Engineer: The site on this IS30 family transposase mixes greasy helix surfaces with charged side chains and a loop. How does a nanobody cover the former while accommodating the rest?

The target sequence is: MNKFFDLDNRKKLQFLLSDGFSLTIIQKKLNITRSILYTELKRGLTAEEYQNRQYVKYSPVKAIVSEIKKYVGEDSWDVVKEACYEKRDL

The starting nanobody is: QVQLQESGGGLVQAGGSLRLSCVASGRDANVHTMVWFRQAPGKERKFVAAIIDPLTFYAESVKGRFTISRDNAKNTVHLQMNSLKPEDTAVYYCHSRDRVTEEEYWGKGTQVTVSS

The predicted pose of the binder on its target:
Amino acid sequence: MNKFFDLDNRKKLQFLLSDGFSLTIIQKKLNITRSILYTELKRGLTAEEYQNRQYVKYSPVKAIVSEIKKYVGEDSWDVVKEACYEKRDL
Amino acid sequence: QVQLQESGGGLVQAGGSLRLSCVASGRDANVHTMVWFRQAPGKERKFVAAIIDPLTFYAESVKGRFTISRDNAKNTVHLQMNSLKPEDTAVYYCHSRDRVTEEEYWGKGTQVTVSS
């Protein structure tokens, strides 16, 4: 059961949205509620993208930035990009 | 519903080390996103470190000295604090949010006192 949105699960969500799966099927594949799915979509989309249901534009990086910015404040985008680079430099 | 409990605080000399633990219990919710805050006497709570698997984030004042990590076998997050300074003296809280309702969960806190 996937109750968490770590980086890998966020990439999986991005992949499923890009492949055109319905939200109902995505819920089943990720084993999450619709409320969890909508909340995550809001994190990974701009307000305009979410309102216009442009779910294929969902971004795992944007979702992480949205989640962490309340803790790190300004420059959250740069902080997240740097953290992602350090893990991917591998 | 998530319950958070910190442990590992204490009194230590400057330059010493402590290892804090935060155990999450109850329904398995947002364990992958866990945050440490600290609050010194008369000050506001300040961000210390966060983990959003596999990513880790640190306040500038602790970078290079503190390490946040997760126990893969349990819902436990650790904060390894090395090269402690008197200004690190504070009550340390672990924190998480419900990913849907954004309800905040806080531990009771654990006191860290660093003497010179």

Analyst: Every structure and binding verdict here comes from prediction, not measurement. Numbering runs sequentially along each chain, without an antibody scheme. Each variant mutates the parent, the best nanobody so far.

Engineer: In CDR2, L55 rests against target I64, A83, C84 and K87. Which direction does binding move with L55F?

Analyst: Downward, in the prediction. The ring keeps target I64 and K87 and reaches L90, but the pose shifts, losing hydrogen bonds to target L7, E67 and Y71. The extra bulk may fit this parent poorly.

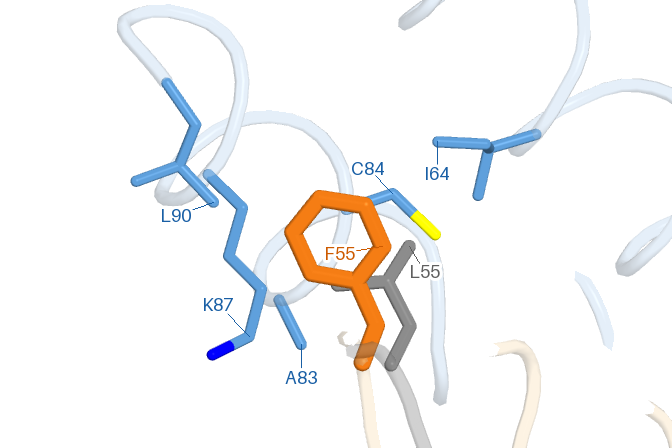
L55F near target I64, K87 and L90, with the old side chain gray, the new orange and target residues blue. Only one of the repeated predictions is pictured each time, with dashes for its possible hydrogen bonds; the discussion ignores those that don't recur across predictions.

Engineer: D28 in CDR1 grazes target K3, while F57 in CDR2 lies against target I68, V79, V80 and A83. State whether D28L/F57H is favourable or unfavourable.

Analyst: Strongly unfavourable for predicted binding, with no reliable pose. Polar histidine plausibly suits that greasy patch badly, though neither mutation is isolated.

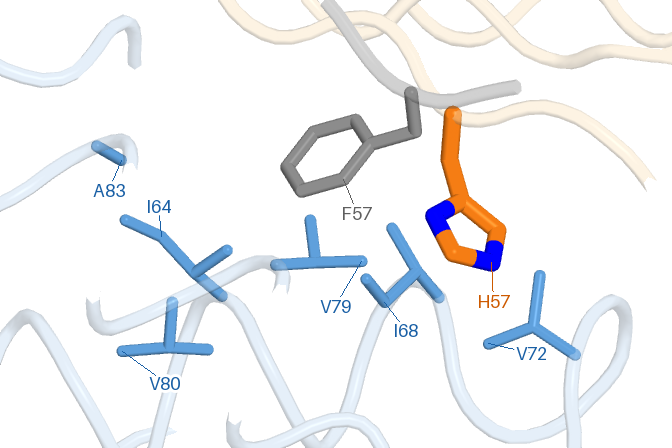
F57H with target I68, V79, V80 and A83.

Engineer: D53 in CDR2 shares a backbone hydrogen bond with target L7, and L55 meets the patch around target I64. Is D53G/L55Y likely to hurt the interaction?

Analyst: Yes, it is predicted to. In a different pose, G53 has no lasting contact, while Y55 touches target F4, D6 and I64 and hydrogen-bonds to R10 and the F5 backbone. A looser loop and a new hydroxyl may encourage that rearrangement.

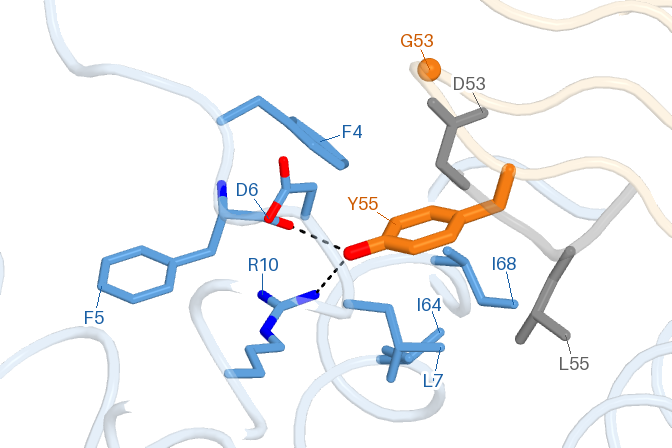
D53G/L55Y with target F4, F5, D6, R10 and I64.

Engineer: R99 in CDR3 touches target K3 and I36, and its backbone hydrogen-bonds to target R43. Which way does binding move with R99T?

Analyst: Nowhere; the prediction stays about flat, so the parent stands. The pose shifts and T99 keeps only the backbone bond, suggesting the arginine side chain is dispensable.

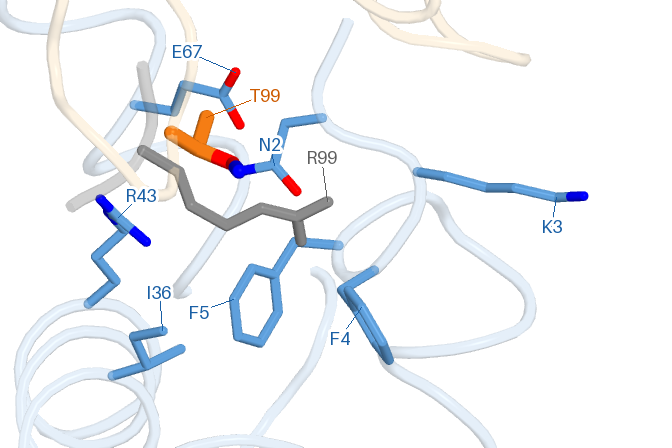
R99T with target K3, I36 and R43.

Engineer: R97, also in CDR3, lies against the similarly positive target K70, and R99 has the contacts just described. Is R97Q/R99Q favourable or unfavourable?

Analyst: Favourable, as modelled, and it becomes the parent. In a shifted pose, Q97 hydrogen-bonds to target K70. Q99 touches target N2 and F5, bonds to the F5 backbone and keeps the R43 bond. Replacing repulsion with a hydrogen bond probably helps, but either glutamine could contribute.

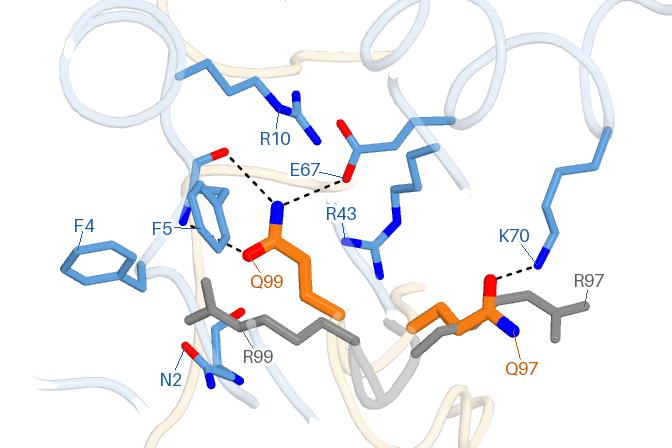
R97Q/R99Q with target N2, F5, R43 and K70.

Engineer: D28 now touches target M1 and shares a backbone bond with it, while V100 in CDR3 meets target I36. Is D28N/V100F likely to hurt?

Analyst: No, predicted binding stays about the same, and the parent remains. F100 adds target F4 to its I36 contact, while N28 has no stable partner. Gain and loss may cancel.

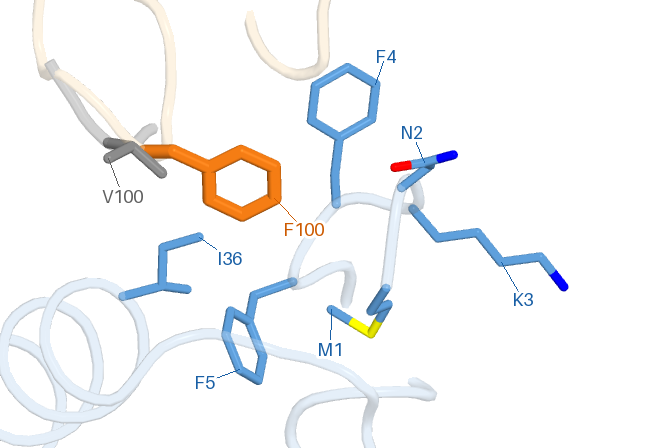
V100F with target F4 and I36.

Engineer: T33 in CDR1 only brushes target E67, and L55 contacts target I64 and K87. Which direction does binding take with T33L/L55F?

Analyst: Upward, by prediction, and both mutations carry forward. L33 settles against target Y71, and F55 against target L7 and I64. Leucine plausibly gives the tyrosine ring a better nonpolar partner. Since L55F alone fares worse in the starting design, its effect may depend on context, or L33 may outweigh it.

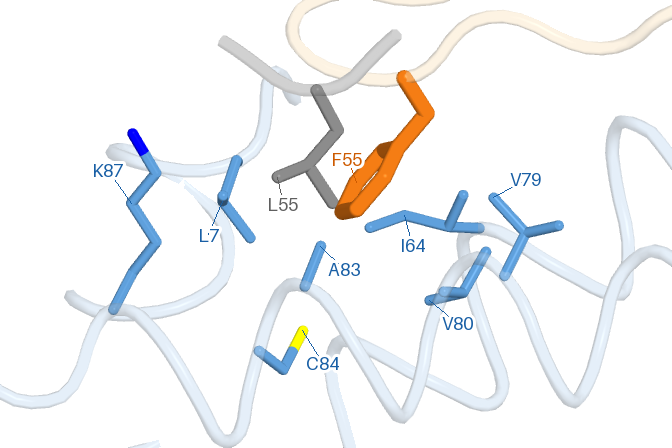
L55F with target L7, I64 and K87.

Engineer: From those contacts, L33 on target Y71 and F55 on target L7 and I64, state whether L33F/F55Y is favourable.

Analyst: Unfavourable, as computed. F33 still meets target Y71, while Y55 keeps target I64 and trades L7 for C84 and K87. The contacts offer no clear explanation.

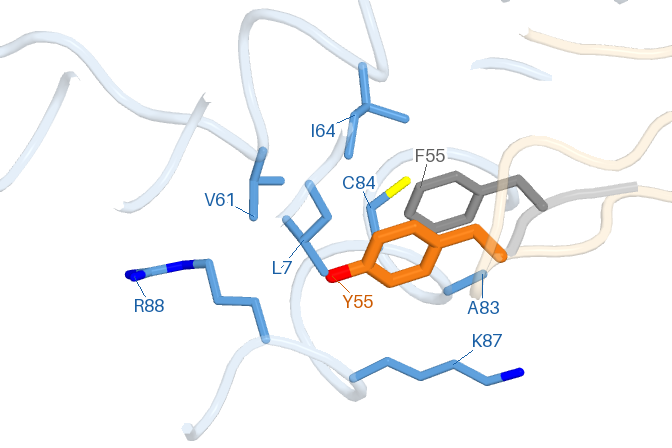
F55Y with target L7, I64, C84 and K87.

Engineer: A50 in CDR2 scarcely reaches target I68, and F57 sits on target I68 and V80. Would A50F/F57W hurt the interaction?

Analyst: No, it is expected to stay level, and neither mutation is kept. F50 meets target I68, and W57 covers target V79, V80 and A83. However, framework F47 loses target Y71 and V72, and F55 loses target L7, so the bigger rings seem only to redistribute packing.

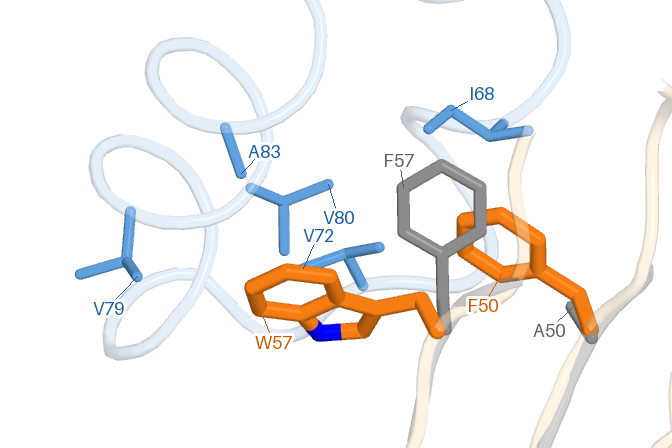
A50F/F57W with target I68, V79, V80 and A83, the old binder overlaid on the new pose.

Engineer: L33 leans on target Y71. Where does binding go with L33P?

Analyst: Downward, in the model. Proline only skims target E67 and Y71, and the nanobody's H32 and H95 lose their respective hydrogen bonds to them. Its short reach and constrained backbone probably disturb this region.

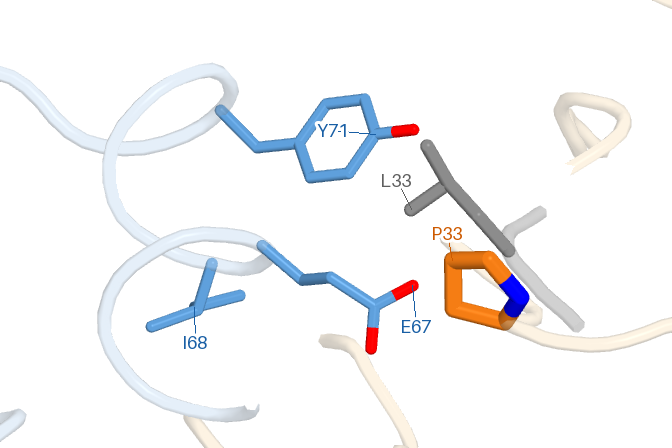
L33P with target E67, I68 and Y71.

Engineer: I52 in CDR2 touches target E67, and F55 touches target L7 and I64. Is I52Q/F55H favourable or unfavourable?

Analyst: Very unfavourable, by prediction. Q52 hydrogen-bonds to target E67, but H55 contacts only target A83. A new polar bond apparently cannot repay the loss of hydrophobic side chains.

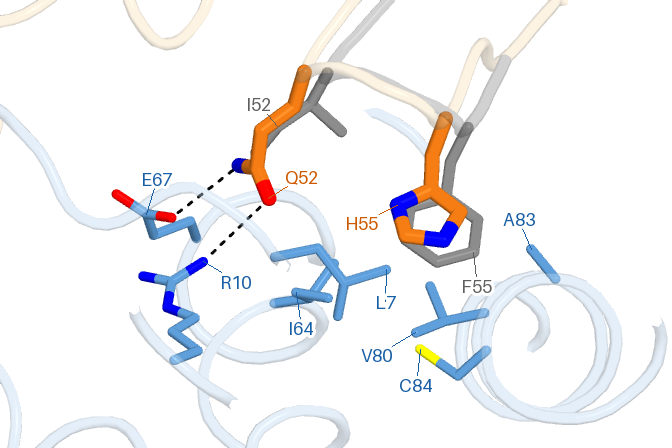
I52Q/F55H with target L7, I64, E67 and A83.

Engineer: L33 contacts target Y71, while T56 in CDR2 has no consistent partner. Is L33N/T56Y likely to hurt?

Analyst: Yes, modelled binding weakens. N33 hydrogen-bonds to target E67 instead, binder H32 loses its own bond there, and Y56 remains unengaged. Giving up nonpolar packing at 33 is a plausible cause, though not isolated.

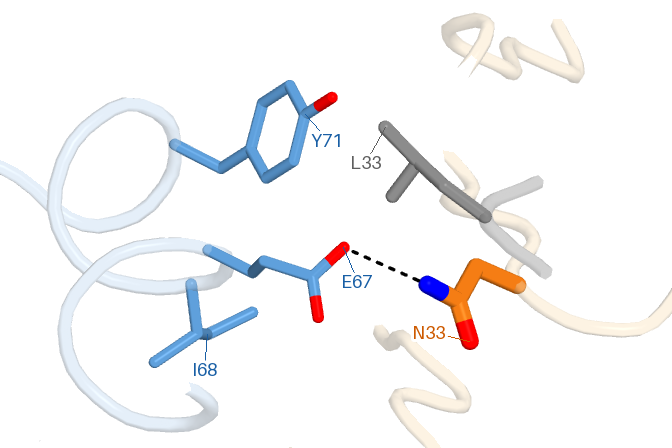
L33N with target E67 and Y71.

Engineer: F57 rests on target I68 and V80. Which direction does binding move with F57E?

Analyst: Steeply downward in the prediction, with no trustworthy pose. This mutation stands alone, and the likely cost is losing the ring while pressing a charge against hydrocarbon.

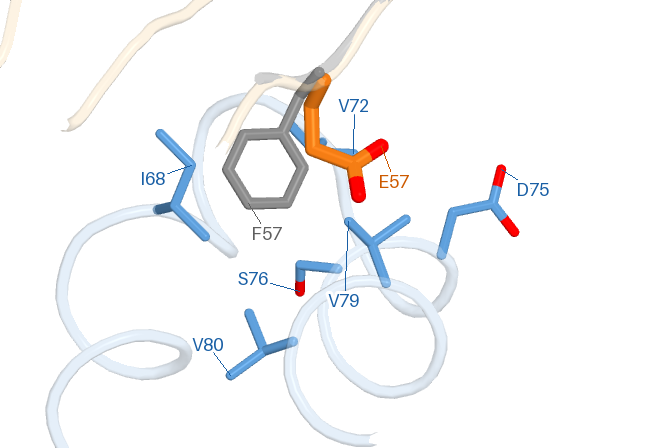
F57E overlaid on the parent's pose, with target I68, V79 and V80.

Engineer: In CDR1, H32 touches target F4 and hydrogen-bonds to E67, while V35 meets target Y71. State whether H32V/V35F is favourable.

Analyst: Highly unfavourable, as computed. V32 contacts target K3 and D6, without the E67 bond. F35 meets target I68 and Y71, while binder L33 loses Y71. Both the missing bond and crowding could matter.

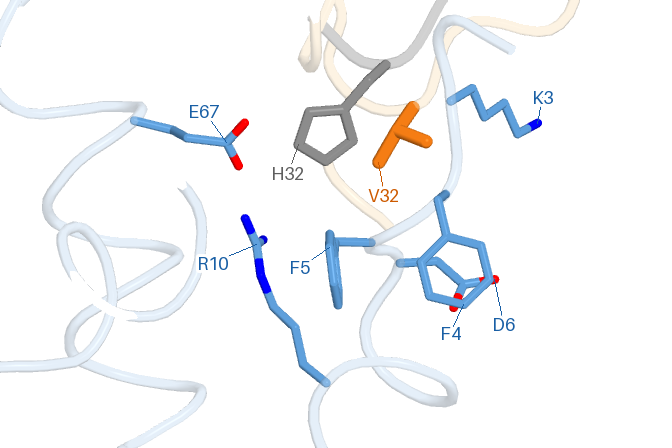
H32V with target K3, F4, D6 and E67.

Engineer: P54 in CDR2 sits against target L7. Is P54V likely to hurt the interaction?

Analyst: No, it is predicted to help, and this becomes the parent. V54 only grazes target L7 and K87, so its own contacts do not explain the gain. Binder N30 now meets target F4, and D53 meets target D6 despite their like charges. Removing proline may let the loop settle better.

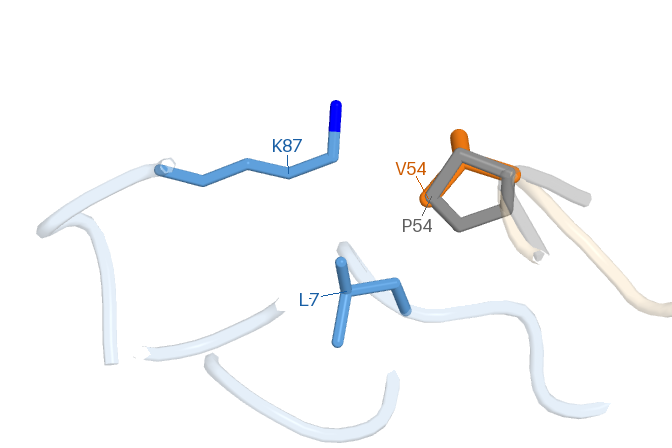
P54V with target L7 and K87.

Engineer: L33 lies on target Y71, and Q97 hydrogen-bonds to target K70. Which way does binding move with the reversion L33T/Q97R?

Analyst: Downward, as modelled. T33 still touches target Y71, but R97 again puts positive charge beside target K70. The pose shifts, and binder N30 and H32 lose target F4. Repulsion is a likely contributor, though threonine may share responsibility.

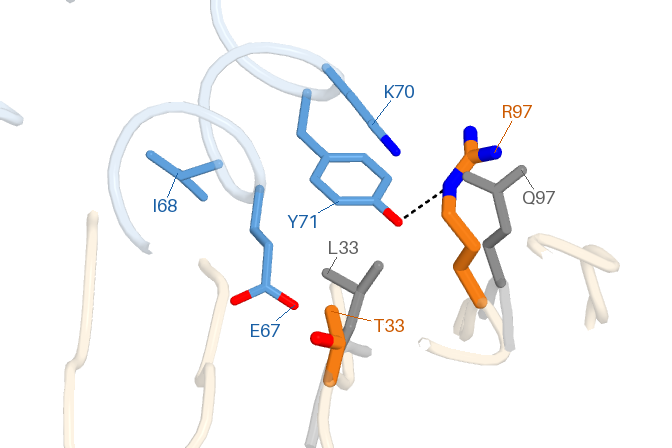
L33T/Q97R with target K70 and Y71.

Engineer: D53 touches target D6 and L7 and hydrogen-bonds to the L7 backbone, while V100 meets target I36. Is D53F/V100T favourable or unfavourable?

Analyst: Unfavourable for predicted binding. F53 lies against target F5 and D6 without that bond, and T100 merely brushes target M1. Losing the bond and the I36 contact may outweigh any relief of repulsion.

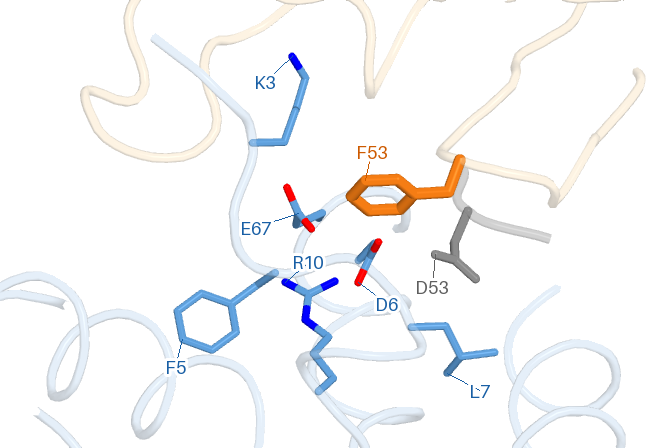
D53F with target F5, D6 and L7.

Engineer: Which design comes out best overall?

Analyst: The one carrying T33L/P54V/L55F/R97Q/R99Q, predicted to bind far better than the start, with a confidently modelled interface.

Its sequence is: QVQLQESGGGLVQAGGSLRLSCVASGRDANVHLMVWFRQAPGKERKFVAAIIDVFTFYAESVKGRFTISRDNAKNTVHLQMNSLKPEDTAVYYCHSQDQVTEEEYWGKGTQVTVSS

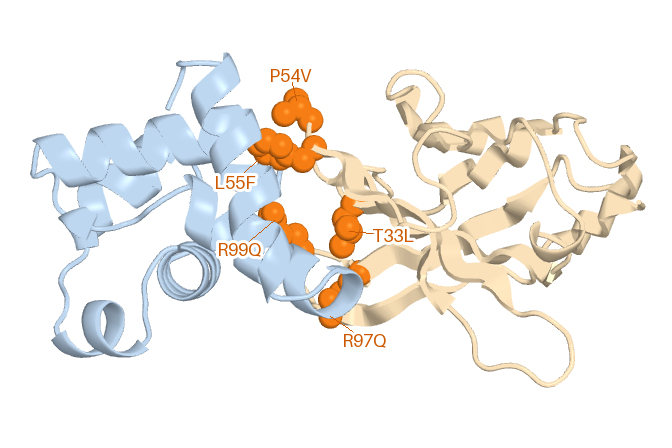
The final complex, with the target pale blue, the binder pale orange and side chains that differ from the start as orange spheres.

Engineer: What does this target want from a binder?

Analyst: The predictions favour hydrophobic cover for its helices. Binder L33, V35, F37 and F47 surround target Y71, with H95 supplying a hydrogen bond. Binder I52, F55 and F57 cover target I64, I68, V79, V80 and A83. Single mutations support a nonpolar ring over glutamate at 57, leucine over proline at 33, and valine over proline at 54.

Around that core, they favour matched polar partners: binder Q97 and E104 for target K70, H32 and Q99 for target E67, and Q99 and D53 for the target loop's backbone. Much of that rests on contacts and paired mutations, so individual contributions remain uncertain.

They discourage polar replacements on the greasy patch and positive charge beside target K70. Larger rings at binder 33, 35, 50 or 57 bring no predicted gain in the combinations tried, so avoid bulk that displaces existing contacts.